Scientist: The target is an ABM domain-containing protein from Mycobacteriaceae.

Target sequence: MPVVVVATFAVKPESVEAVRDICAKSAAQVHQEPGCQLYAVHETDGAFVFIEQWADADALRAHSTAPAVAELFGNLTEHLDGAPDIKMLQPLPAGDPAKGQLRAQ

Starting nanobody, numbered sequentially along the chain: EVQLVESGGGLVQPGGSLRLSCAASGFTKILFDMGWFRQAPGQEREFVALINWLYGPTDYEDSAKGRFTISRDNAKNTVYLQMNSLKPEDTGVYFCAAKVFRKGKKGLDEYWGQGTQVTVSS

Co-folded model of the target and the binder:
Amino acid sequence: MPVVVVATFAVKPESVEAVRDICAKSAAQVHQEPGCQLYAVHETDGAFVFIEQWADADALRAHSTAPAVAELFGNLTEHLDGAPDIKMLQPLPAGDPAKGQLRAQ
Amino acid sequence: EVQLVESGGGLVQPGGSLRLSCAASGFTKILFDMGWFRQAPGQEREFVALINWLYGPTDYEDSAKGRFTISRDNAKNTVYLQMNSLKPEDTGVYFCAAKVFRKGKKGLDEYWGQGTQVTVSS
């Protein structure tokens, strides 16, 4: 039922600080969306990685058309160094619930 | 400049199948979604199917559910509409549409193709 998303955005080297600010503001908005169980931004080697968990497919669908998404990508487009890579994952819970899944339910 | 080019329309008998294609080109922006609309003579343009380009969720008009399938090829920036079990009421001009994120502004820009004719008749 939960959906996990891993989204990776390669950014231009000169844009890293600007994108960091854009991502932080976006996260604060997205945390208010119904069904958002995790929305965590990470950095690595000129890229930003969003690790997300949504309560179900309907919550992700609502997120995908929400104003926050349009605003985020509208602000990102000039800073991106290529197309976003977005992977949709089904959780495979195993072992200790605190370690074998991102958000237990 | 964003361009959408449809293909795959034609004349088929009731119960037949067609596959529509729409290739998007000429853009440096990020696609938000792509989809299909249709317009019968004397009618308003109506929604048929949509695919969110980033996350992949699809949506369908009620009459298309179970008969039509929208899919995408991200590498080619192409969306497809597989239409099965076609009925005379599916006759119309099928338009490809895309929404694209605006650079540096809130909102989306909307682009349309020229349309491809689908005729379902004996």

All structures and binding outcomes here are computed predictions, not measurements.

The first design combines F32H in the binder's CDR1 with D59Y in CDR2. F32 rests against target T65, while D59 has no stable contact. Is affinity likely to rise or fall?

Colleague: Likely neither; predicted affinity holds. H32 only grazes target S64, Y59 meets target R61, and binder I30 picks up target P84. These changes may offset one another. Neither substitution is kept.

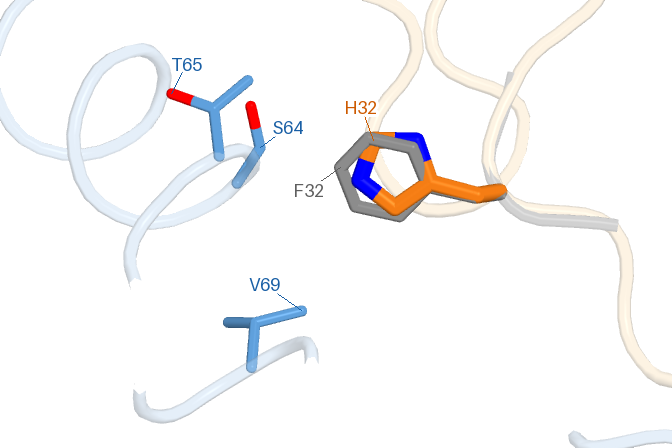
F32H near target S64, T65 and V69, with the old side chain gray, the new one orange and target residues blue. Dashes in these pictures mark polar contacts in a single prediction; the discussion ignores those that don't recur across predictions.

Scientist: In CDR3, G104 forms a backbone-to-backbone hydrogen bond with target G74. Would G104Q make a stronger or weaker candidate?

Colleague: Neither; it seems equivalent in the predictions. Q104 just brushes G74 without that bond, and binder Y55 loses target V5. The bond appears dispensable in this setting, and the starting design remains the running best.

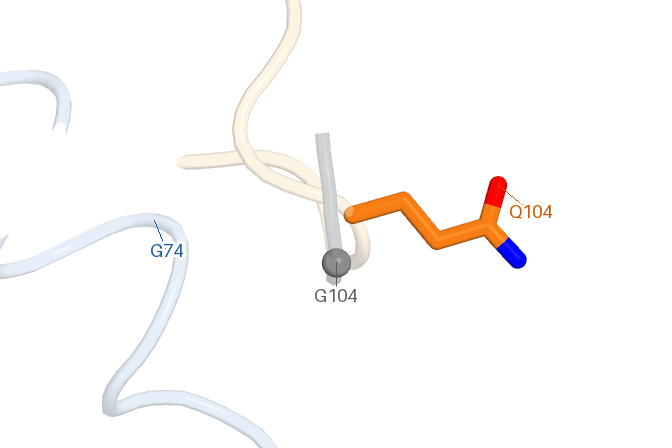
G104Q beside target G74.

Scientist: If D59Q, at that CDR2 position with no steady partner, were the only difference, would binding remain the same?

Colleague: Yes, it is expected to. Glutamine finds no lasting contact either, so the negative charge here probably matters little. D59 stays.

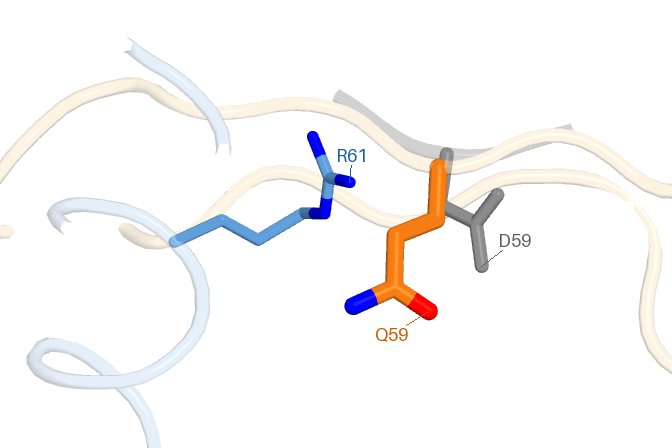
D59Q with target R61.

Scientist: Now D59Q comes with K103T in CDR3, where the lysine lies against target E78. Does the pair tend to improve or spoil binding?

Colleague: It seems to do neither, as modelled. Q59 still has no partner, and T103 only skims target G74, T77 and E78. The lysine's contact apparently adds little at this stage. Neither change is carried forward.

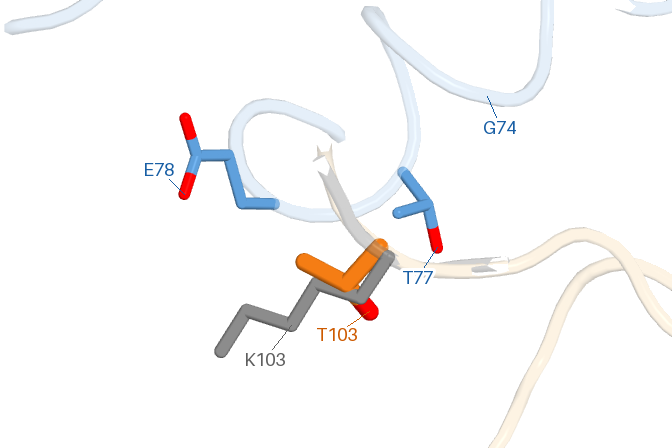
K103T near target G74, T77 and E78.

Scientist: L54 in CDR2 sits against target F73 and I86. Could L54N weaken the interaction?

Colleague: Unlikely; it is predicted to strengthen it. N54 keeps both neighbours, while binder Y55 gains target F73 and gives up V5. A polar amide is a surprising fit beside hydrophobic residues, but the slightly smaller side chain may let Y55 settle against F73. This becomes the running best.

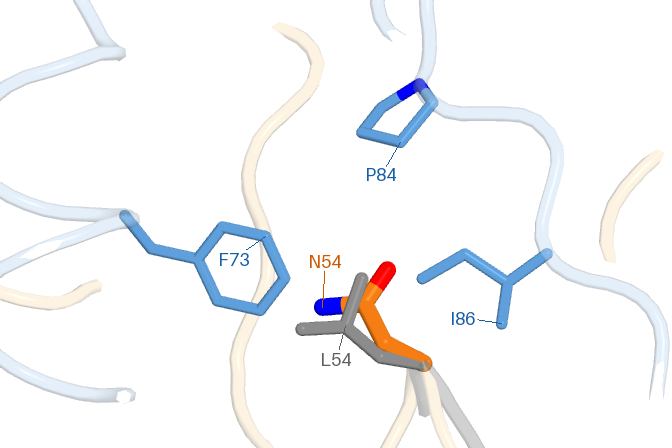
L54N among target F73, P84 and I86.

Scientist: In this design, binder G104 only brushes target G74 and N75. Is G104R likely to gain or lose affinity?

Colleague: Likely neither; computed affinity stays about level. The arginine makes no steady contact, so its charge presumably has nothing to contribute. Glycine stays.

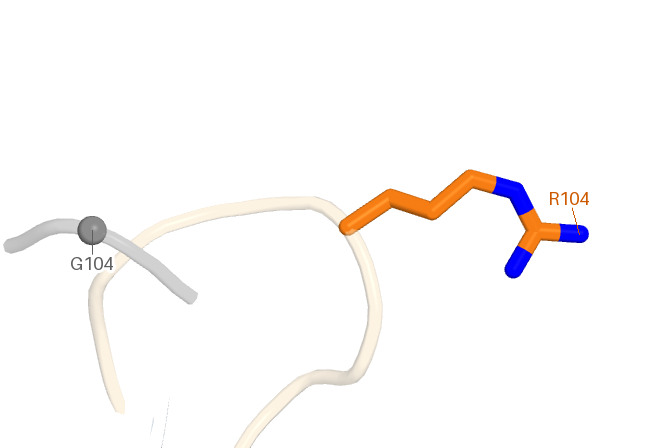
G104R, with the old binder laid onto the new pose and no target residue close enough to draw.

Scientist: Binder Y55 contacts target L60, H63, S64, F73, I86 and M88, and F101 in CDR3 contacts target A70 and F73. Would Y55P with F101Y be a stronger or weaker candidate?

Colleague: Far weaker, the prediction suggests, and the pair is dropped. No reliable bound arrangement emerges, so there are no new contacts to read. Proline removes a broadly contacting ring and constrains the backbone, making it the natural suspect, but the added hydroxyl at 101 could also contribute.

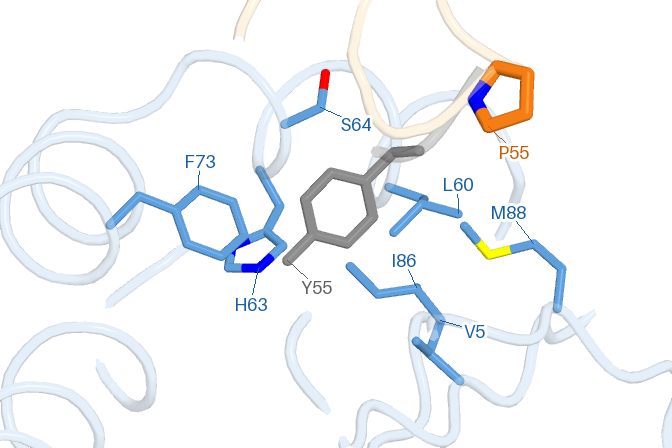
Y55P laid onto the earlier design's pose, near target residues including L60, H63, F73 and I86.

Scientist: K106 in CDR3 currently has no stable contact. If K106T were the only difference from the running best, would binding remain the same?

Colleague: Yes, predicted binding is about the same. T106 settles against target A70 and E71, but binder I30 loses target T77, perhaps cancelling any benefit. The substitution is not kept.

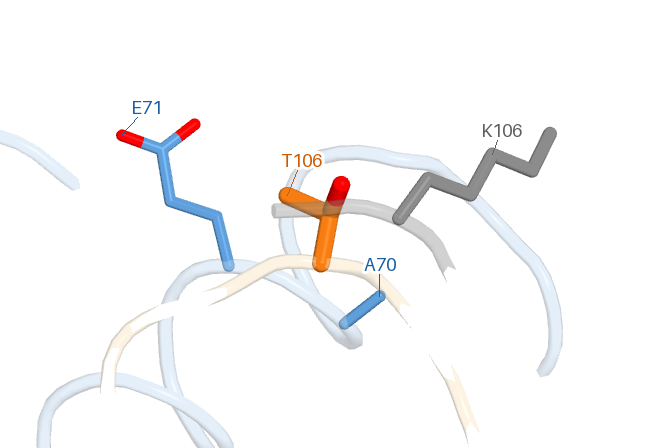
K106T beside target A70 and E71.

Scientist: Next are F32Y and F101V. Binder F32 now lacks a steady partner, while F101 leans on target A70 and F73. Do they tend to improve or spoil binding?

Colleague: They tend to improve it in the predictions, and both join the running best. Y32 reaches target A70, and V101 retains F73. The compact valine may leave room for tyrosine along this target helix, though neither substitution can be credited alone.

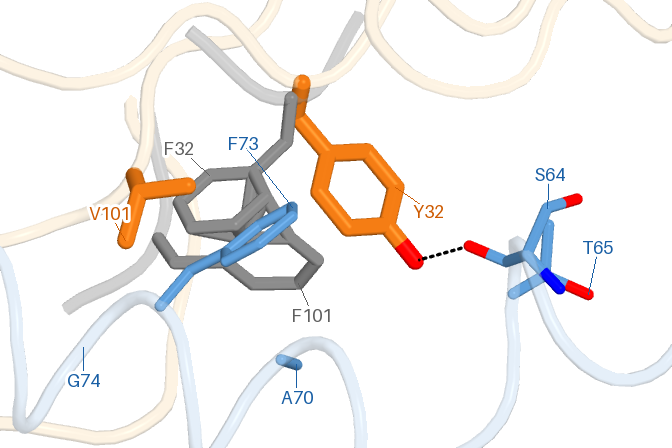
F101V and F32Y with target S64, T65, A70, F73 and G74.

Scientist: Binder K106 still has no lasting contact. Could K106T weaken the interaction in this new background?

Colleague: Unlikely; modelled binding stays similar. This time threonine finds no partner either, which probably explains the indifference. Lysine remains.

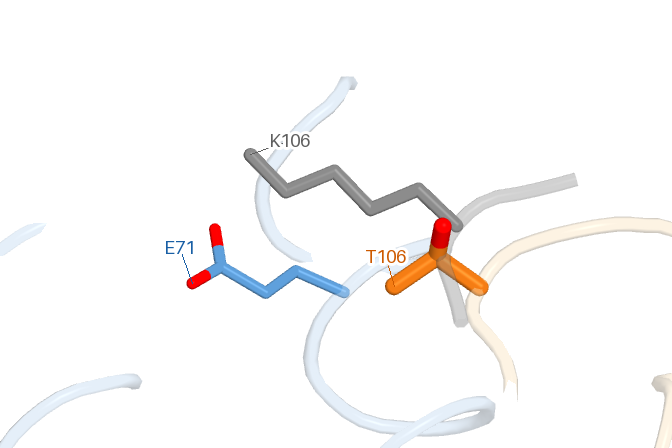
K106T with target E71.

Scientist: N54L restores the binder's original leucine where asparagine touches target F73 and I86. Is it likely to gain or lose affinity?

Colleague: It is predicted to lose a great deal, so N54 stays. The binder can no longer be placed on the target with confidence. Since leucine is tolerated in the starting design, the changes at 32 and 101 may have made the fit more dependent on asparagine.

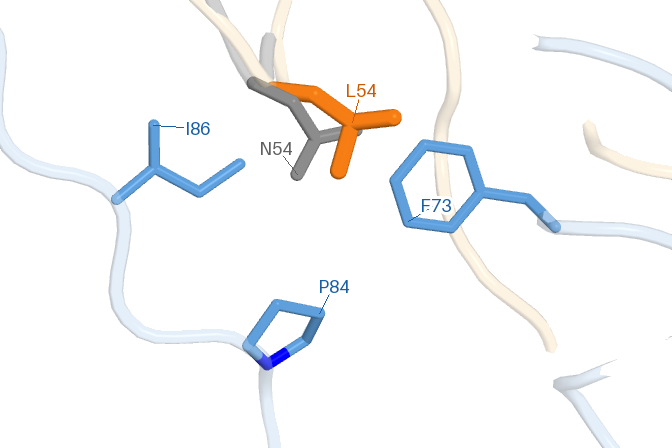
N54L near target F73, P84 and I86.

Scientist: K29 in CDR1 makes only glancing contact with target T77. Would K29R be a stronger or weaker candidate?

Colleague: Stronger, it seems from the prediction, and it is carried forward. R29 itself still only grazes T77, but neighbouring binder I30 gains a backbone hydrogen bond to that residue. The benefit may therefore be indirect, through the way the loop sits.

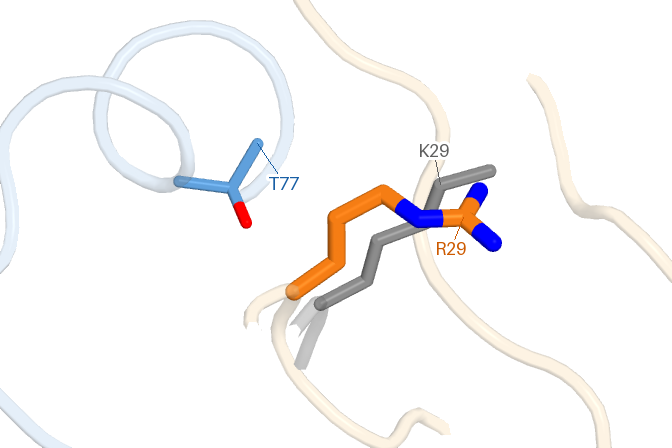
K29R beside target T77.

Scientist: Binder G104 once again shares a backbone hydrogen bond with target G74. If G104R were the only difference now, would binding remain the same?

Colleague: No, it is expected to decrease, so glycine stays. R104 lies against target E78 and forms a salt bridge, but the G74 bond goes, as does binder Y55's contact with target V69. Glutamine and arginine are tolerated here in earlier designs, so the cost seems to depend on context. Perhaps the loop now needs glycine's close approach more than another charge pair.

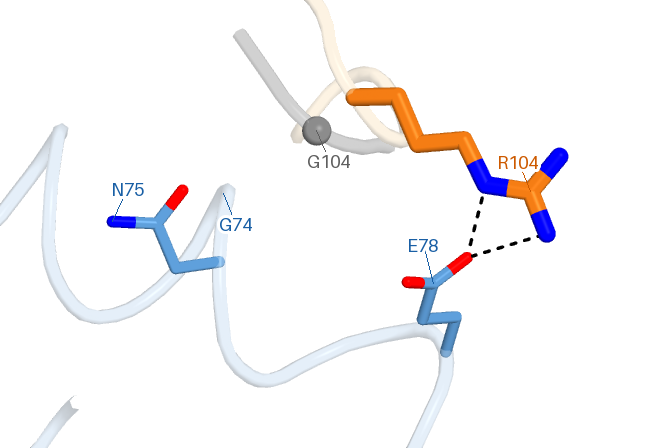
G104R with target G74, N75 and E78.

Scientist: Binder Y32 now only skims target S64, T65 and F73, and K105 in CDR3 skims target G74. Does Y32N with K105S tend to improve or spoil binding?

Colleague: It tends to improve predicted binding, giving a new running best. N32 lightly touches target F73, S105 does the same with A70 and G74, and binder V101 gains target T77. Trimming two large, loosely engaged side chains may let the binder sit closer to the helix, but their effects cannot be separated.

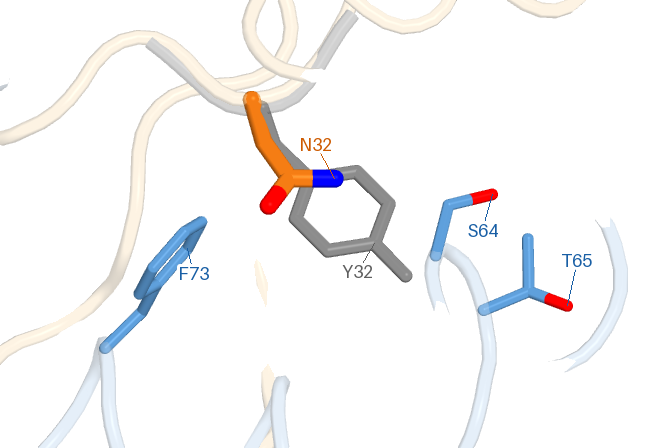
Y32N near target S64, T65 and F73.

Scientist: N52 in CDR2 hydrogen-bonds to the backbone of target S64, and binder S105 brushes target A70 and G74. Could N52F with S105G weaken the interaction?

Colleague: Unlikely; it is computed to stay similar. F52 trades the bond for contact with target T65, and the G105 backbone bonds to target N75. Binder R29, P57 and V101 gain target T77, T65 and G74 respectively, while binder N54 loses target I86 and Y55 loses target H63 and V69. It looks like an even exchange, and neither substitution is kept.

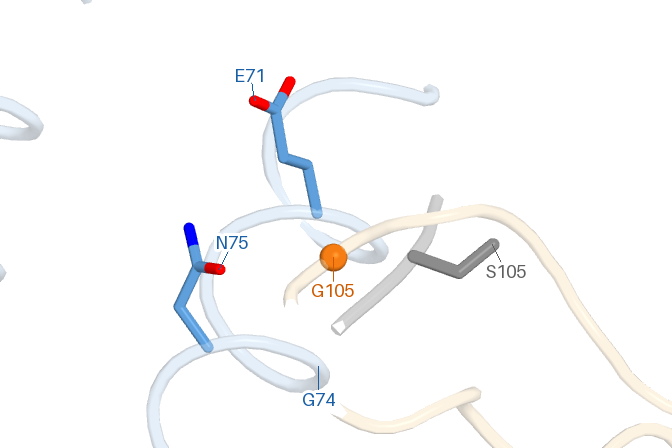
S105G with target E71, G74 and N75.

Scientist: Binder K106 now lies along target A70 and E71. Is K106V likely to gain or lose affinity?

Colleague: Likely neither; predicted affinity holds. Valine keeps both contacts, though binder Y55 loses target V69. A positive charge thus seems unnecessary here, even beside a glutamate. The running best is unchanged.

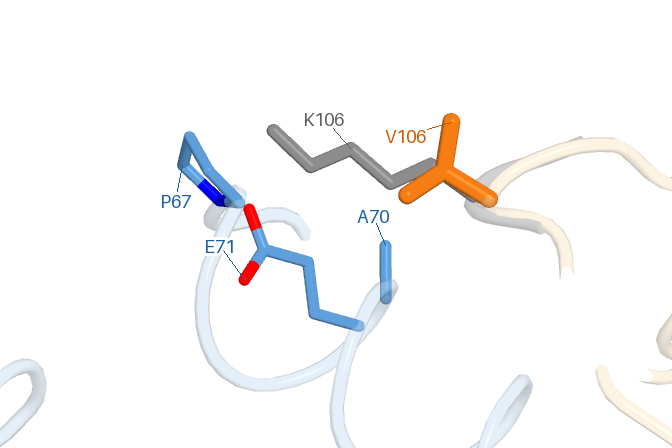
K106V near target P67, A70 and E71.

Scientist: I30 in CDR1 nestles among target F73, T77, L80 and P84, with its backbone bonded to T77. Would I30H be a stronger or weaker candidate?

Colleague: Much weaker, as modelled, so I30 stays. Histidine keeps the backbone bond and meets F73 and P84, but no longer packs against T77 or L80. Binder Y55 also loses target F73, while V101 gains target G74. A flat, polar ring probably fills this largely hydrophobic patch less well than branched isoleucine.

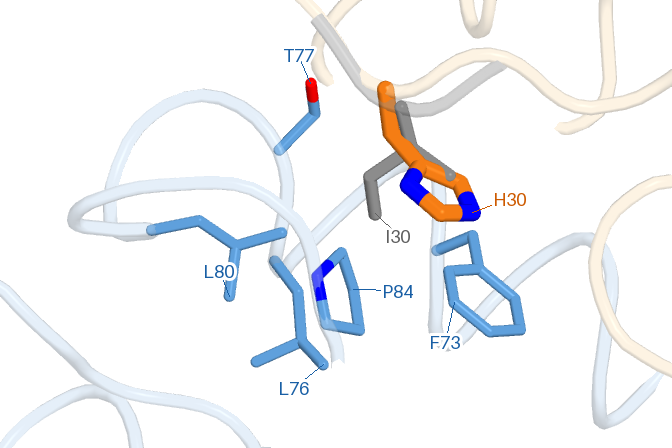
I30H among target F73, L76, T77, L80 and P84.

Scientist: Binder N54 touches target F73 and I86, and K106 touches target A70 and E71. If N54F and K106N were the only differences, would binding remain the same?

Colleague: No, it is predicted to fall sharply, and both are dropped. F54 adds target F9 and P84, N106 keeps only A70, and binder Y55 gains target V5 and a hydrogen bond to H63. However, binder I30 loses P84, N52 loses its bond to S64, and Y55 loses F73. Position 106 tolerates other changes, so I suspect the bulky ring displaces its neighbours, although this pair does not isolate it.

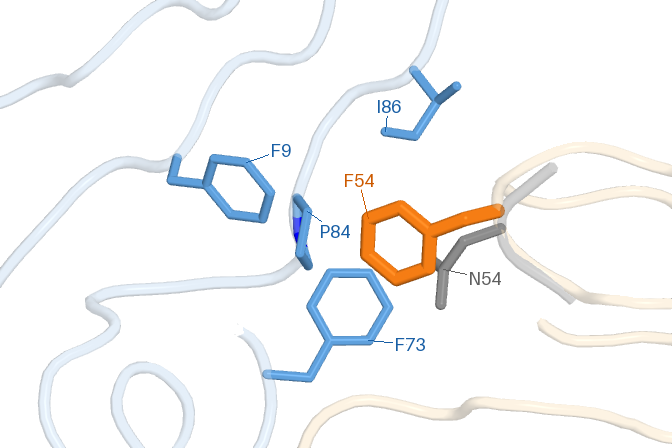
N54F with target F9, F73, P84 and I86.

Scientist: Binder N52 bonds to the backbone of target S64, and R102 in CDR3 grazes target G74. Could N52Y with R102K weaken the interaction?

Colleague: Yes, it likely weakens it, with a large predicted loss. Y52 rests on target T65 without the bond, and K102 still grazes G74. Binder K103 loses a salt bridge to target E78 and K106 loses target A70, while Y55 swaps target V69 for M88 and V101 gains target G74. The design with F52 gives up the same bond without an overall penalty, so the contacts do not settle which substitution is responsible. Neither is kept.

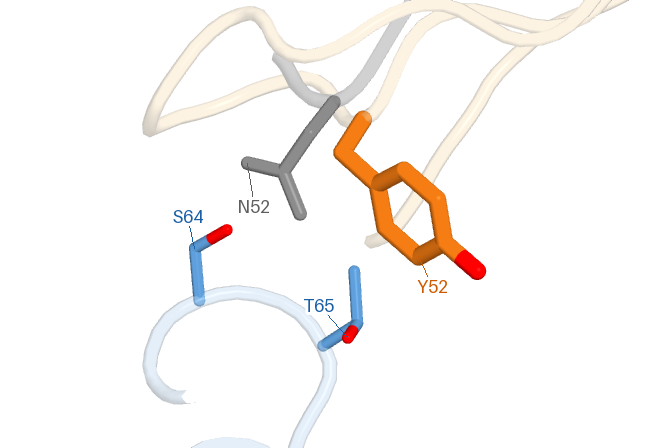
N52Y beside target S64 and T65.

Scientist: Which design is best overall?

Colleague: The one carrying K29R, F32N, L54N, F101V and K105S. It is predicted to bind far better than the start, with a confidently modelled interface.

Final sequence: EVQLVESGGGLVQPGGSLRLSCAASGFTRILNDMGWFRQAPGQEREFVALINWNYGPTDYEDSAKGRFTISRDNAKNTVYLQMNSLKPEDTGVYFCAAKVVRKGSKGLDEYWGQGTQVTVSS

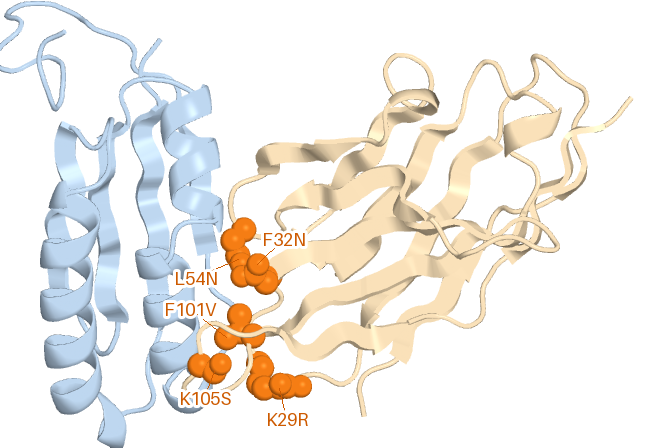
The final complex, with the target pale blue, the binder pale orange and side chains that differ from the start as orange spheres.

Scientist: What does this target want from a binder?

Colleague: The predictions favor a close fit around target F73. On the binder, that means a branched hydrophobic I30 reaching target T77, L80 and P84, a compact polar N54 beside target I86, and an aromatic Y55 spanning target L60, H63, S64 and V69. Valine at 101 and small polar residues at 32 and 105 also suit it, though each arrives as part of a pair.

Polar links surround that core. Binder N52 bonds to target S64, the backbones of binder I30, T58 and G104 bond to target T77, R61 and G74 respectively, and binder K103 pairs with target E78. Arginine is favored over lysine at binder position 29, while 59 and 106 appear permissive.

The predictions argue against histidine at 30, leucine or phenylalanine at 54, and arginine at 104 in the later interface, as well as Y55P with F101Y and N52Y with R102K. They favor preserving the fit of the whole core over adding contacts at any one position.